# Designing an antibody against arsenate reductase

The target is a bacterial arsenate reductase, an enzyme that converts arsenate to arsenite.

Target sequence: MKNQILHNPRCSKSRAALELLNQREVDVAVVDYQQNPPGKDELREILRLLDKKPLEVIRVNDGLFSELGLAEDNGYSDEQWLDVLAAHPGLLERPIVIYNGKAAIGRPIENVMAIL

Starting antibody variable domains: VH: DVQLQESGPSLVKPSQTLSLTCSVTGDSISSNGWSWIRKFPGNRLEYMGYVEDNGSPFYNPSLKSRISITRDTSKNQYYLDLNSVTTEDTATYYCANDILEYWGQGTLVTVSA VL: DIVLTQSPATLSVTPGNSVSLSCRASQSVDFFLHWYQQKSHESPRLLIKYATKLESGIPSRFRGRGRGTRFRLSINSVETEDFGMYFCQQNLSDLVTFGGGTKLEIK

The predicted pose of the binder on its target:
């Protein structure tokens, strides 16, 4: 999987992670994941690298989550939650940094530092 | 451009709850985390805590039993409640985003009988 | 807690001269050290982020250096508008802390 940051420029945590990468002179592709969302297969690999289930990277407090009629305990399988993420990239937690076969969510920022 | 504005009482009596509002314009509060900071007489700054974009709070351990930071995403506001105040809570209170890029203008709250 | 120790507490300078302010962290904060200016009756203003990056709109006479536990803020050719309080701040940990400040005042 390509070295990249799944980035939202309106998100302060995402900007902080990008700044860390720049200061460490770590060159990665900057992907605006809302405009260029990862496909379902890419999401599977990202989750494998993160060692996380799909629901663990869904922003359940986002208004879109409730607008879609979703609930954490609605009985969805991991595959169904993955379908939700693929269809609604605005629900994806950010930032996610992928670097040399490792991945981290930049919350807290030390998670990103640990994979560099 | 993101702007933050504190509002609330300038005078609070000891033992009462200090309640402040931060109004945010230029961004949705659900997209970021938001903080409260205070500056005591004598120029000491203290970080009070934040609320994450997912609604989860973090509180300075020195305040943990007395502090609550909450939000109302429909009004694009977040709030500070500080219980059981004393004169030692007299300070200028600031709201800011979670990485302290944008600050409100500050509001002086005096705690006195 | 990560303690930030600023020195000196007060620095008197004639406009046109250059100064350097120190911030020492009790443990490494890597690059997660930021500098703020606060003038009387104003909110803090971000000057330098991530130890060395000048914030947009801040004059180039301000310069940050350091990594880990030792940091400096330099002001080349101090101007009258530069007088006020200067704070360092770390946010490597969730418990953000500030230094005690350096007051920059006219000689």
């Amino acid at each position: 999987m390509k070295n990249q940051i799944l980035h939202n420029p309106r998100c302060s945590k995402s900007r902080a992670a990008l700044e860390l990468l720049n200061q460490r002179e770590v060159d990665v592709a900057v992907v605006d994941y809302q405009q260029n969302p990862p496909g379902k297969d890419e999401l599977r690999e990202i989750l494998r690298l993160l060692d996380k289930k799909p629901l663990e990277v869904i922003r359940v407090n986002d208004g879109l989550f409730s607008e879609l009629g979703l609930a954490e305990d609605n009985g969805y399988s991991d595959e169904q939650w993955l379908d939700v993420l693929a269809a609604h990239p605005g629900l994806l937690e950010r930032p996610i940094v992928i670097y040399n076969g490792k991945a981290a969510i930049g919350r807290p920022i030390e998670n990103v530092m640990a994979i560099l | 451009d993101v702007q933050l504005q504190e509002s609330g009482p300038s005078l609070v009596k000891p033992s009462q709850t200090l309640s402040l509002t931060c109004s945010v314009t230029g961004d949705s509060i659900s997209s970021n985390g938001w903080s409260w900071i205070r500056k005591f007489p004598g120029n000491r700054l203290e970080y009070m805590g934040y609320v994450e974009d997912n609604g989860s709070p973090f509180y300075n351990p020195s305040l943990k039993s007395r502090i609550s930071i909450t939000r109302d995403t429909s009004k694009n506001q977040y709030y500070l409640d500080l219980n059981s105040v004393t004169t030692e809570d007299t300070a200028t209170y600031y709201c800011a985003n979670d990485i302290l890029e944008y600050w409100g203008q500050g509001t002086l709250v005096t705690v006195s009988a | 807690d990560i303690v930030l120790t600023q020195s000196p507490a007060t620095l008197s300078v004639t406009p046109g001269n250059s100064v350097s302010l120190s911030c020492r962290a009790s443990q490494s904060v890597d690059f997660f050290l930021h500098w703020y200016q606060q003038k009387s009756h104003e909110s803090p203003r971000l000057l330098i982020k991530y130890a060395t990056k000048l914030e947009s709109g801040i004059p180039s006479r301000f310069r940050g250096r350091g990594r880990g536990t030792r940091f400096r803020l330099s002001i080349n050719s101090v101007e009258t508008e530069d007088f006020g309080m200067y704070f360092c701040q770390q946010n490597l940990s969730d418990l953000v802390t500030f230094g005690g400040g350096t007051k920059l005042e006219i000689k």

The site spans loops carrying Arg10, Arg59, Arg94 and Arg107, and helices carrying Arg15, Glu19, Ile109 and Met113. Antibody residues are marked HC (heavy chain) or LC (light chain); unmarked residues are the target's. Numbering is sequential along each chain.

All structures and binding outcomes here are predictions, with no experimental measurements behind them. Each variant is made from, and compared with, the best design so far, called the reference.

## HC Asn32 to Gly, HC Glu52 to Met

Problem: After these swaps, how well does the antibody bind?

Solution: Probably less well than before. In the reference, HC Asn32 hydrogen-bonds to Arg10 and Ser12, and HC Glu52 forms a salt bridge with Arg107. The variant cannot be placed reliably, but losing these polar side chains is a plausible cause.

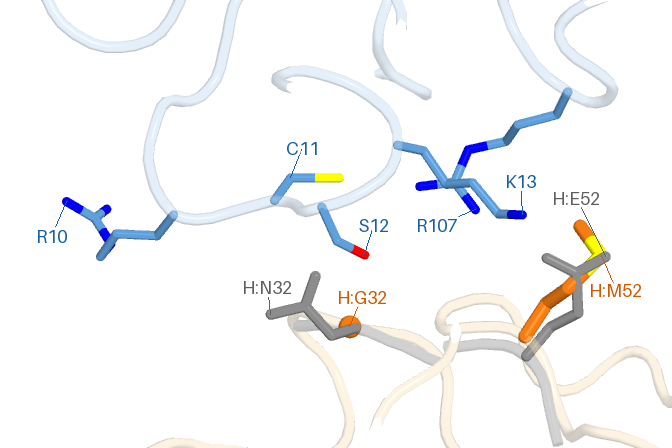
HC Asn32 to Gly and HC Glu52 to Met near Arg10, Ser12 and Arg107, with old side chains gray, new ones orange and target residues blue. These views use one predicted model apiece and draw its polar contacts as dashes; only those that persist from model to model count as bonds in the text.

## HC Ser31 to Arg, LC Phe31 to Leu

Problem: Where does this variant land relative to the reference?

Solution: On par in predicted binding, so the starting design stays. HC Arg31 keeps a backbone hydrogen bond to Arg94 but brings positive charge near Arg10. LC position 31 trades packing against Gln23 for Leu20.

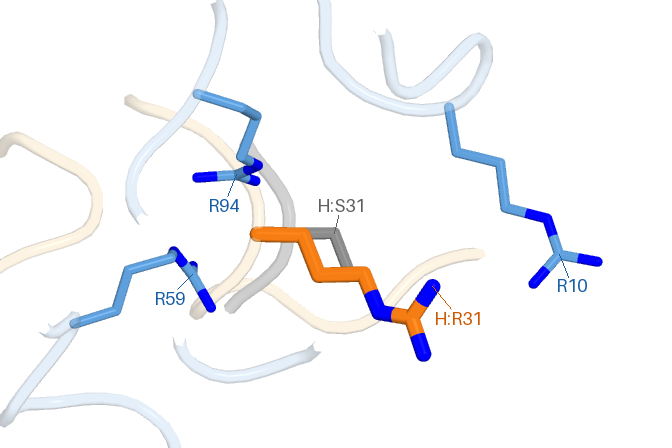
HC Ser31 to Arg beside Arg10, Arg59 and Arg94.

## HC Ser31 to Leu, HC Asn54 to Gly

Problem: Is this variant going to bind worse?

Solution: No, it is predicted to bind better, and becomes the reference. HC Leu31 rests against Arg10, giving up the bond to Arg94. HC position 54 exchanges its Asn61 contacts for a backbone-to-backbone hydrogen bond with Gly63, perhaps allowed by glycine's flexibility.

Elsewhere, HC Asp27 gains a salt bridge to Arg10 and HC Glu52 to Arg59 and Arg94, although some light-chain contacts lapse. Either swap could be responsible.

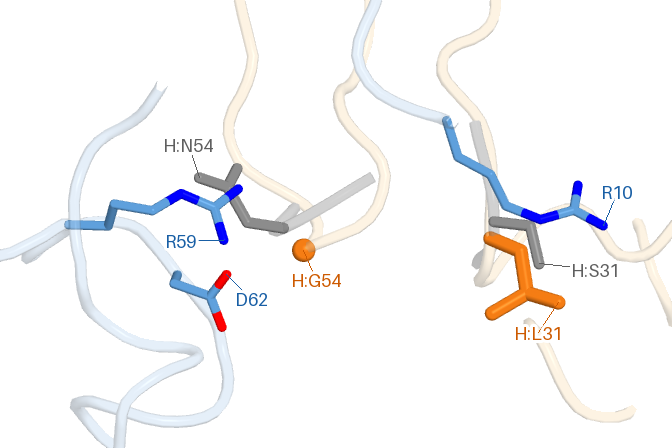
HC Ser31 to Leu and HC Asn54 to Gly near Arg10, Arg59 and Asp62, with the old binder overlaid on the new pose.

## LC Leu92 to Phe, LC Asp94 to Glu

Problem: What is the net effect of these swaps?

Solution: A net loss in predicted binding. LC Leu92 lies against Ile109 and Glu110, whereas phenylalanine only grazes Glu110. LC position 94 loses its salt bridge to Lys13. The antibody shifts, perhaps to accommodate the ring, gaining backbone hydrogen bonds but breaking the HC Glu52 salt bridges.

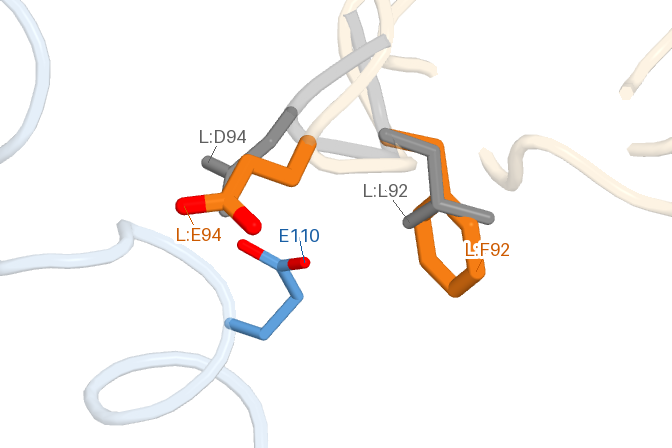
LC Leu92 to Phe and LC Asp94 to Glu near Glu110, with the old binder overlaid on the new pose.

## HC Asp53 to Ser, HC Gly54 to Arg, LC Phe31 to Trp

Problem: How well does the antibody bind after these swaps?

Solution: Probably far less well. The variant has no dependable placement. Removing HC Asp53, which pairs with Arg59 and Arg94, while adding a positive neighbour likely suits this basic patch poorly. Tryptophan might also disturb LC Phe31's packing against Glu19, Leu20 and Gln23.

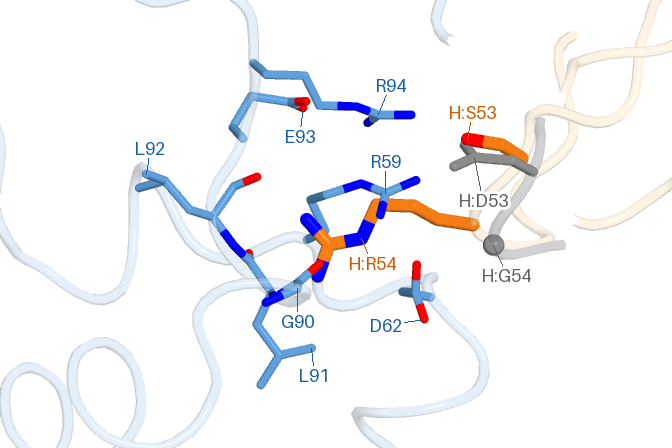
HC Asp53 to Ser and HC Gly54 to Arg near Arg59, Asp62 and Arg94, overlaid on the reference pose.

## HC Leu31 to Gln, HC Asp98 to Ser

Problem: Where does this variant stand against the reference?

Solution: Below it in predicted binding. HC position 31 still contacts Arg10. HC Asp98 hydrogen-bonds to Ser12 and pairs with Arg15, while the shorter, neutral serine merely brushes Ser12, making that swap the likelier cause.

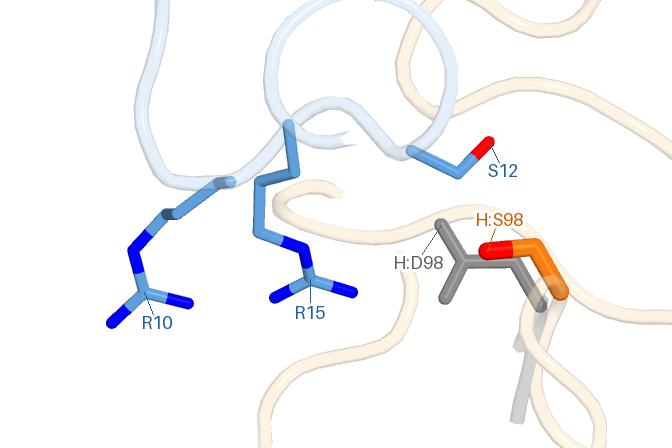
HC Asp98 to Ser beside Arg10, Ser12 and Arg15.

## LC Tyr50 to Asp, LC Asp94 to Asn

Problem: Will this variant bind worse?

Solution: Yes, it is expected to bind far worse. LC Tyr50's packing against Glu19 gives way to a probably repulsive meeting of carboxylates, and neutral LC Asn94 loses the Lys13 salt bridge. Heavy-chain links to Arg59, Arg94 and Gly63 also disappear.

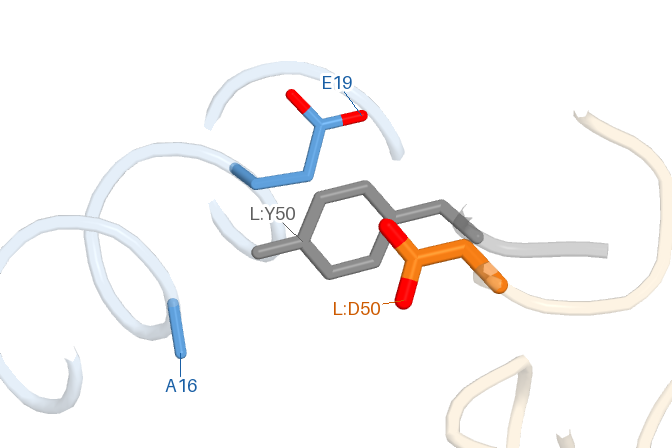
LC Tyr50 to Asp beside Ala16 and Glu19.

## HC Pro57 to Thr, HC Ile99 to Asp, LC Asp94 to Glu

Problem: What do these swaps do to binding overall?

Solution: They bring a large predicted gain, and all are carried forward. HC Ile99 only skims Ser12 and Arg15, whereas aspartate forms a salt bridge with Arg15. This is the likeliest explanation, though untested alone. HC position 57 makes no lasting contact either way, and LC Glu94 gives up the Lys13 bridge.

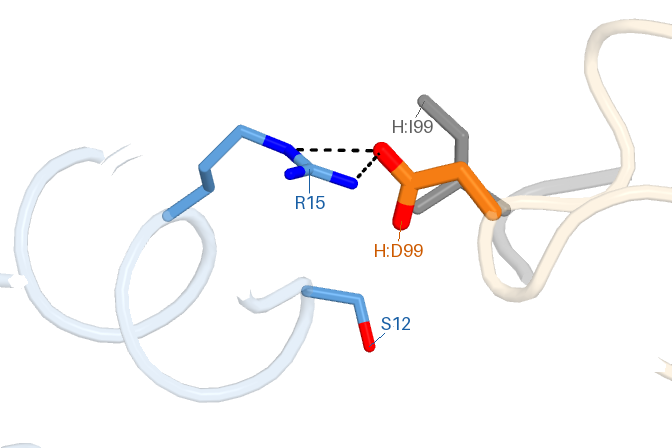
HC Ile99 to Asp beside Ser12 and Arg15.

## LC Lys53 to Pro, LC Leu92 to Pro

Problem: With these prolines, how well does the antibody bind?

Solution: Probably much less well than before. LC position 53 loses its packing and salt bridge with Glu19, and LC Pro92 reaches Ile109 but no longer Glu110. Proline's rigid backbone may also strain these loops.

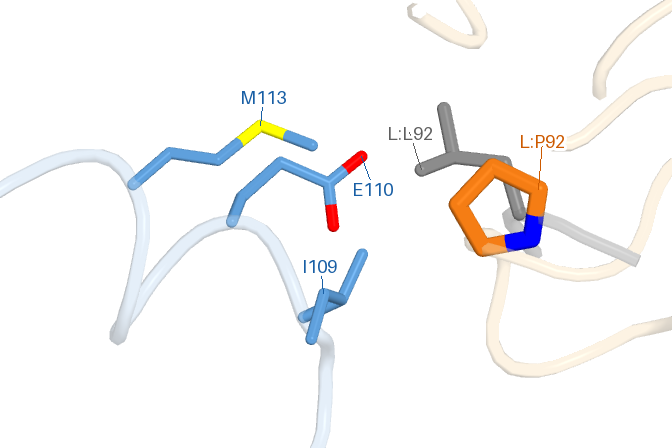
LC Leu92 to Pro beside Ile109, Glu110 and Met113.

## HC Gly55 to Ser, HC Asp99 to Lys

Problem: Where does this variant fall relative to the reference?

Solution: Far below it in computed binding. Its placement is too uncertain to read contacts, but lysine cannot keep HC Asp99's salt bridge and would presumably repel Arg15. HC Gly55 has only slight contact with Asn61 to lose.

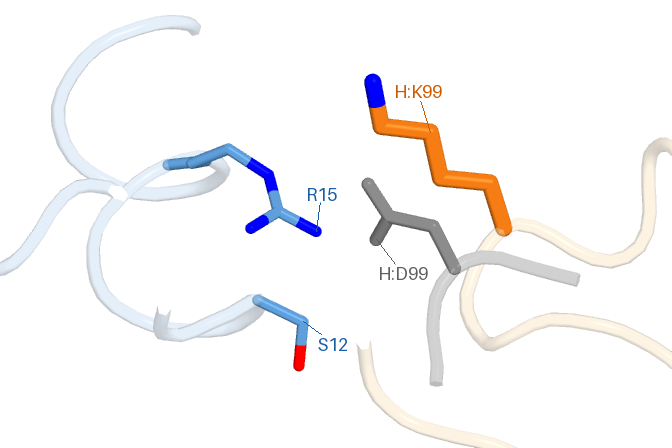
HC Asp99 to Lys beside Ser12 and Arg15.

## HC Asn32 to Asp, HC Gly54 to Arg, LC Phe31 to Met

Problem: Is binding going to suffer?

Solution: Yes, it is predicted to be far weaker. HC Arg54 keeps the Gly63 bond and pairs with Asp62, but presses its positive charge against Arg59, which loses a backbone hydrogen bond with HC Asp53. That may outweigh the new bridge. HC position 32 stays marginal, and LC Met31 keeps phenylalanine's partners.

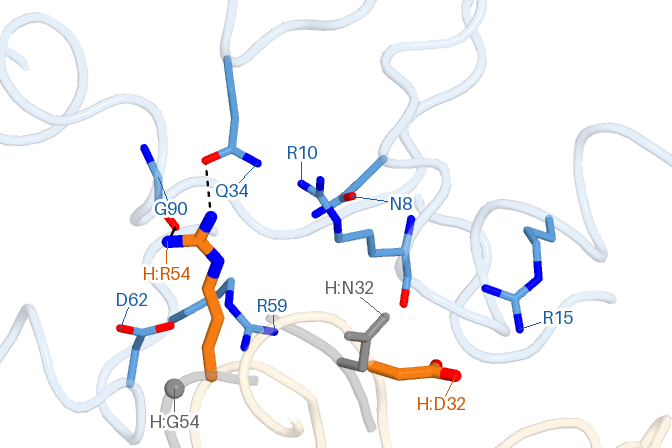
HC Asn32 to Asp and HC Gly54 to Arg near Arg10, Arg15, Arg59 and Asp62.

## HC Ser56 to Ile, LC Asn91 to Ser

Problem: What is the net effect on binding?

Solution: A predicted net gain, making this the reference. HC Ser56 hydrogen-bonds to the Asn61 backbone; isoleucine instead lies across Arg59, Asn61 and Asp62. Broader packing plausibly outweighs losing that bond and the one from HC Asp98 to Ser12. LC position 91 has no stable contact either way, but could act indirectly.

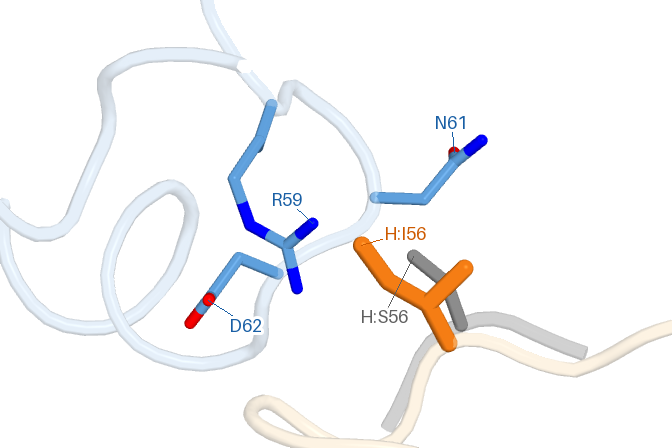
HC Ser56 to Ile beside Arg59, Asn61 and Asp62.

## HC Gly54 to Lys, LC Asp30 to Ser

Problem: After these swaps, how well does the variant bind?

Solution: Probably far less well. HC Lys54 loses the Gly63 bond, and neighbouring contacts with Arg59 loosen. LC Ser30 forfeits the Arg24 salt bridge and most of the packing against Met113. Either swap could account for the drop.

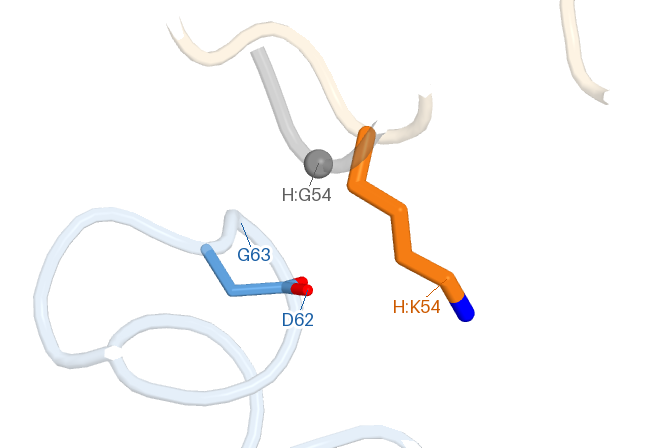
HC Gly54 to Lys beside Asp62 and Gly63.

## HC Asp27 to Trp, HC Asp98 to Glu

Problem: Where does this variant land against the reference?

Solution: Below it in modelled binding. HC Trp27 loses the Arg10 salt bridge and finds no replacement, while HC Asn32 loses its hydrogen bond to that arginine. The longer HC Glu98 pairs with Lys13 instead of Arg15 and hydrogen-bonds to Ser12, apparently without compensating.

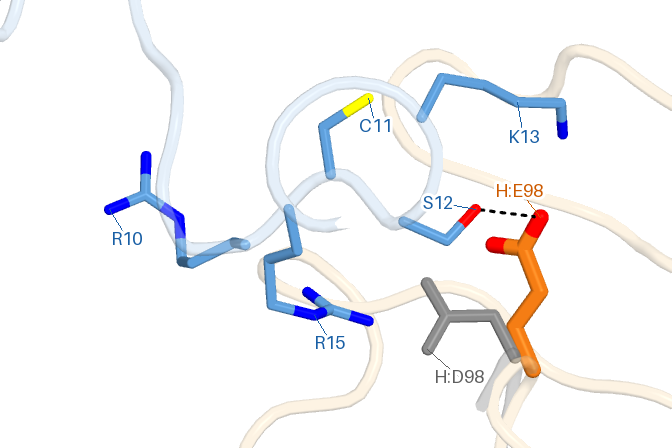
HC Asp98 to Glu beside Ser12, Lys13 and Arg15.

## HC Leu31 to Ile, HC Ile56 to Leu, LC Leu92 to Glu

Problem: Will this variant bind the target worse?

Solution: Yes, far worse by prediction. LC Glu92 keeps the Ile109 contact but sits against Glu110, a likely repulsion. HC Leu56 no longer reaches Asp62. HC Ile31 adds a backbone hydrogen bond to Arg10, but HC Asn32 loses its bond there and HC Glu52 its Arg107 bridge.

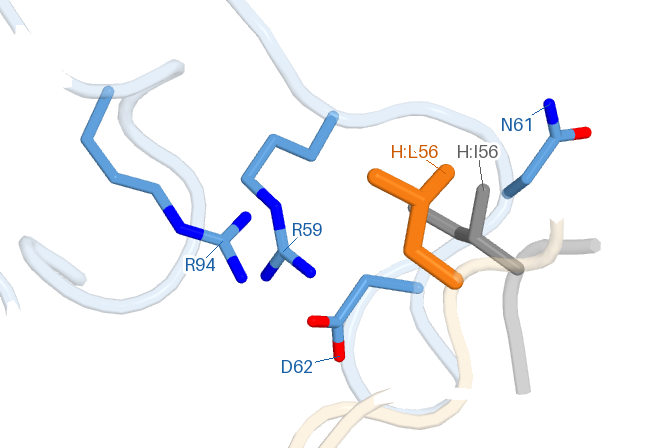
HC Ile56 to Leu beside Arg59, Asn61 and Asp62.

## The final design

The best design carries HC Leu31, HC Gly54, HC Ile56, HC Thr57, HC Asp99, LC Ser91 and LC Glu94. It is predicted to bind far better than the start, with a confidently modelled interface.

Final sequence: VH: DVQLQESGPSLVKPSQTLSLTCSVTGDSISLNGWSWIRKFPGNRLEYMGYVEDGGITFYNPSLKSRISITRDTSKNQYYLDLNSVTTEDTATYYCANDDLEYWGQGTLVTVSA VL: DIVLTQSPATLSVTPGNSVSLSCRASQSVDFFLHWYQQKSHESPRLLIKYATKLESGIPSRFRGRGRGTRFRLSINSVETEDFGMYFCQQSLSELVTFGGGTKLEIK

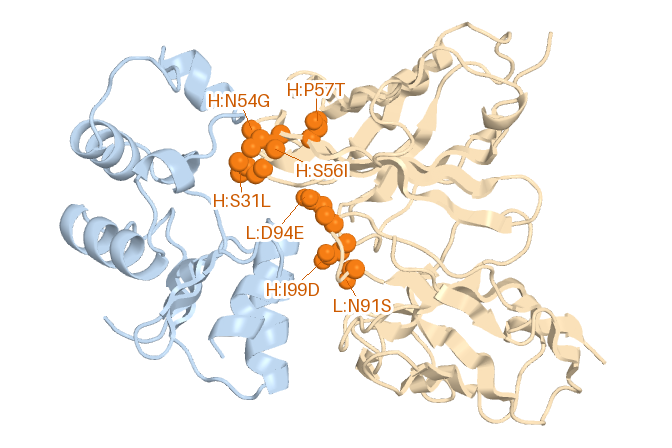
The final complex, with the target pale blue, the antibody pale orange and side chains changed from the start as orange spheres.

## What this target wants

The predictions favor acidic side chains facing the target's arginines: HC Asp27 at Arg10, HC Glu52 at Arg59 and Arg107, HC Asp98 and HC Asp99 at Arg15, and LC Asp30 at Arg24. Around Arg59 to Gly63, they favor HC Asp53, a flexible HC Gly54 and a branched, hydrophobic HC Ile56. HC Leu31 and polar HC Asn32 help hold Arg10.

On the helices, they favor aromatic or aliphatic packing from LC Phe31, LC Phe32, LC Tyr50 and LC Leu92, with positive LC Lys53 meeting Glu19.

They disfavor positive side chains at HC positions 54 and 99, acids at LC positions 50 and 92, and prolines at LC positions 53 and 92. Because every variant combines swaps, each single-position preference remains an inference.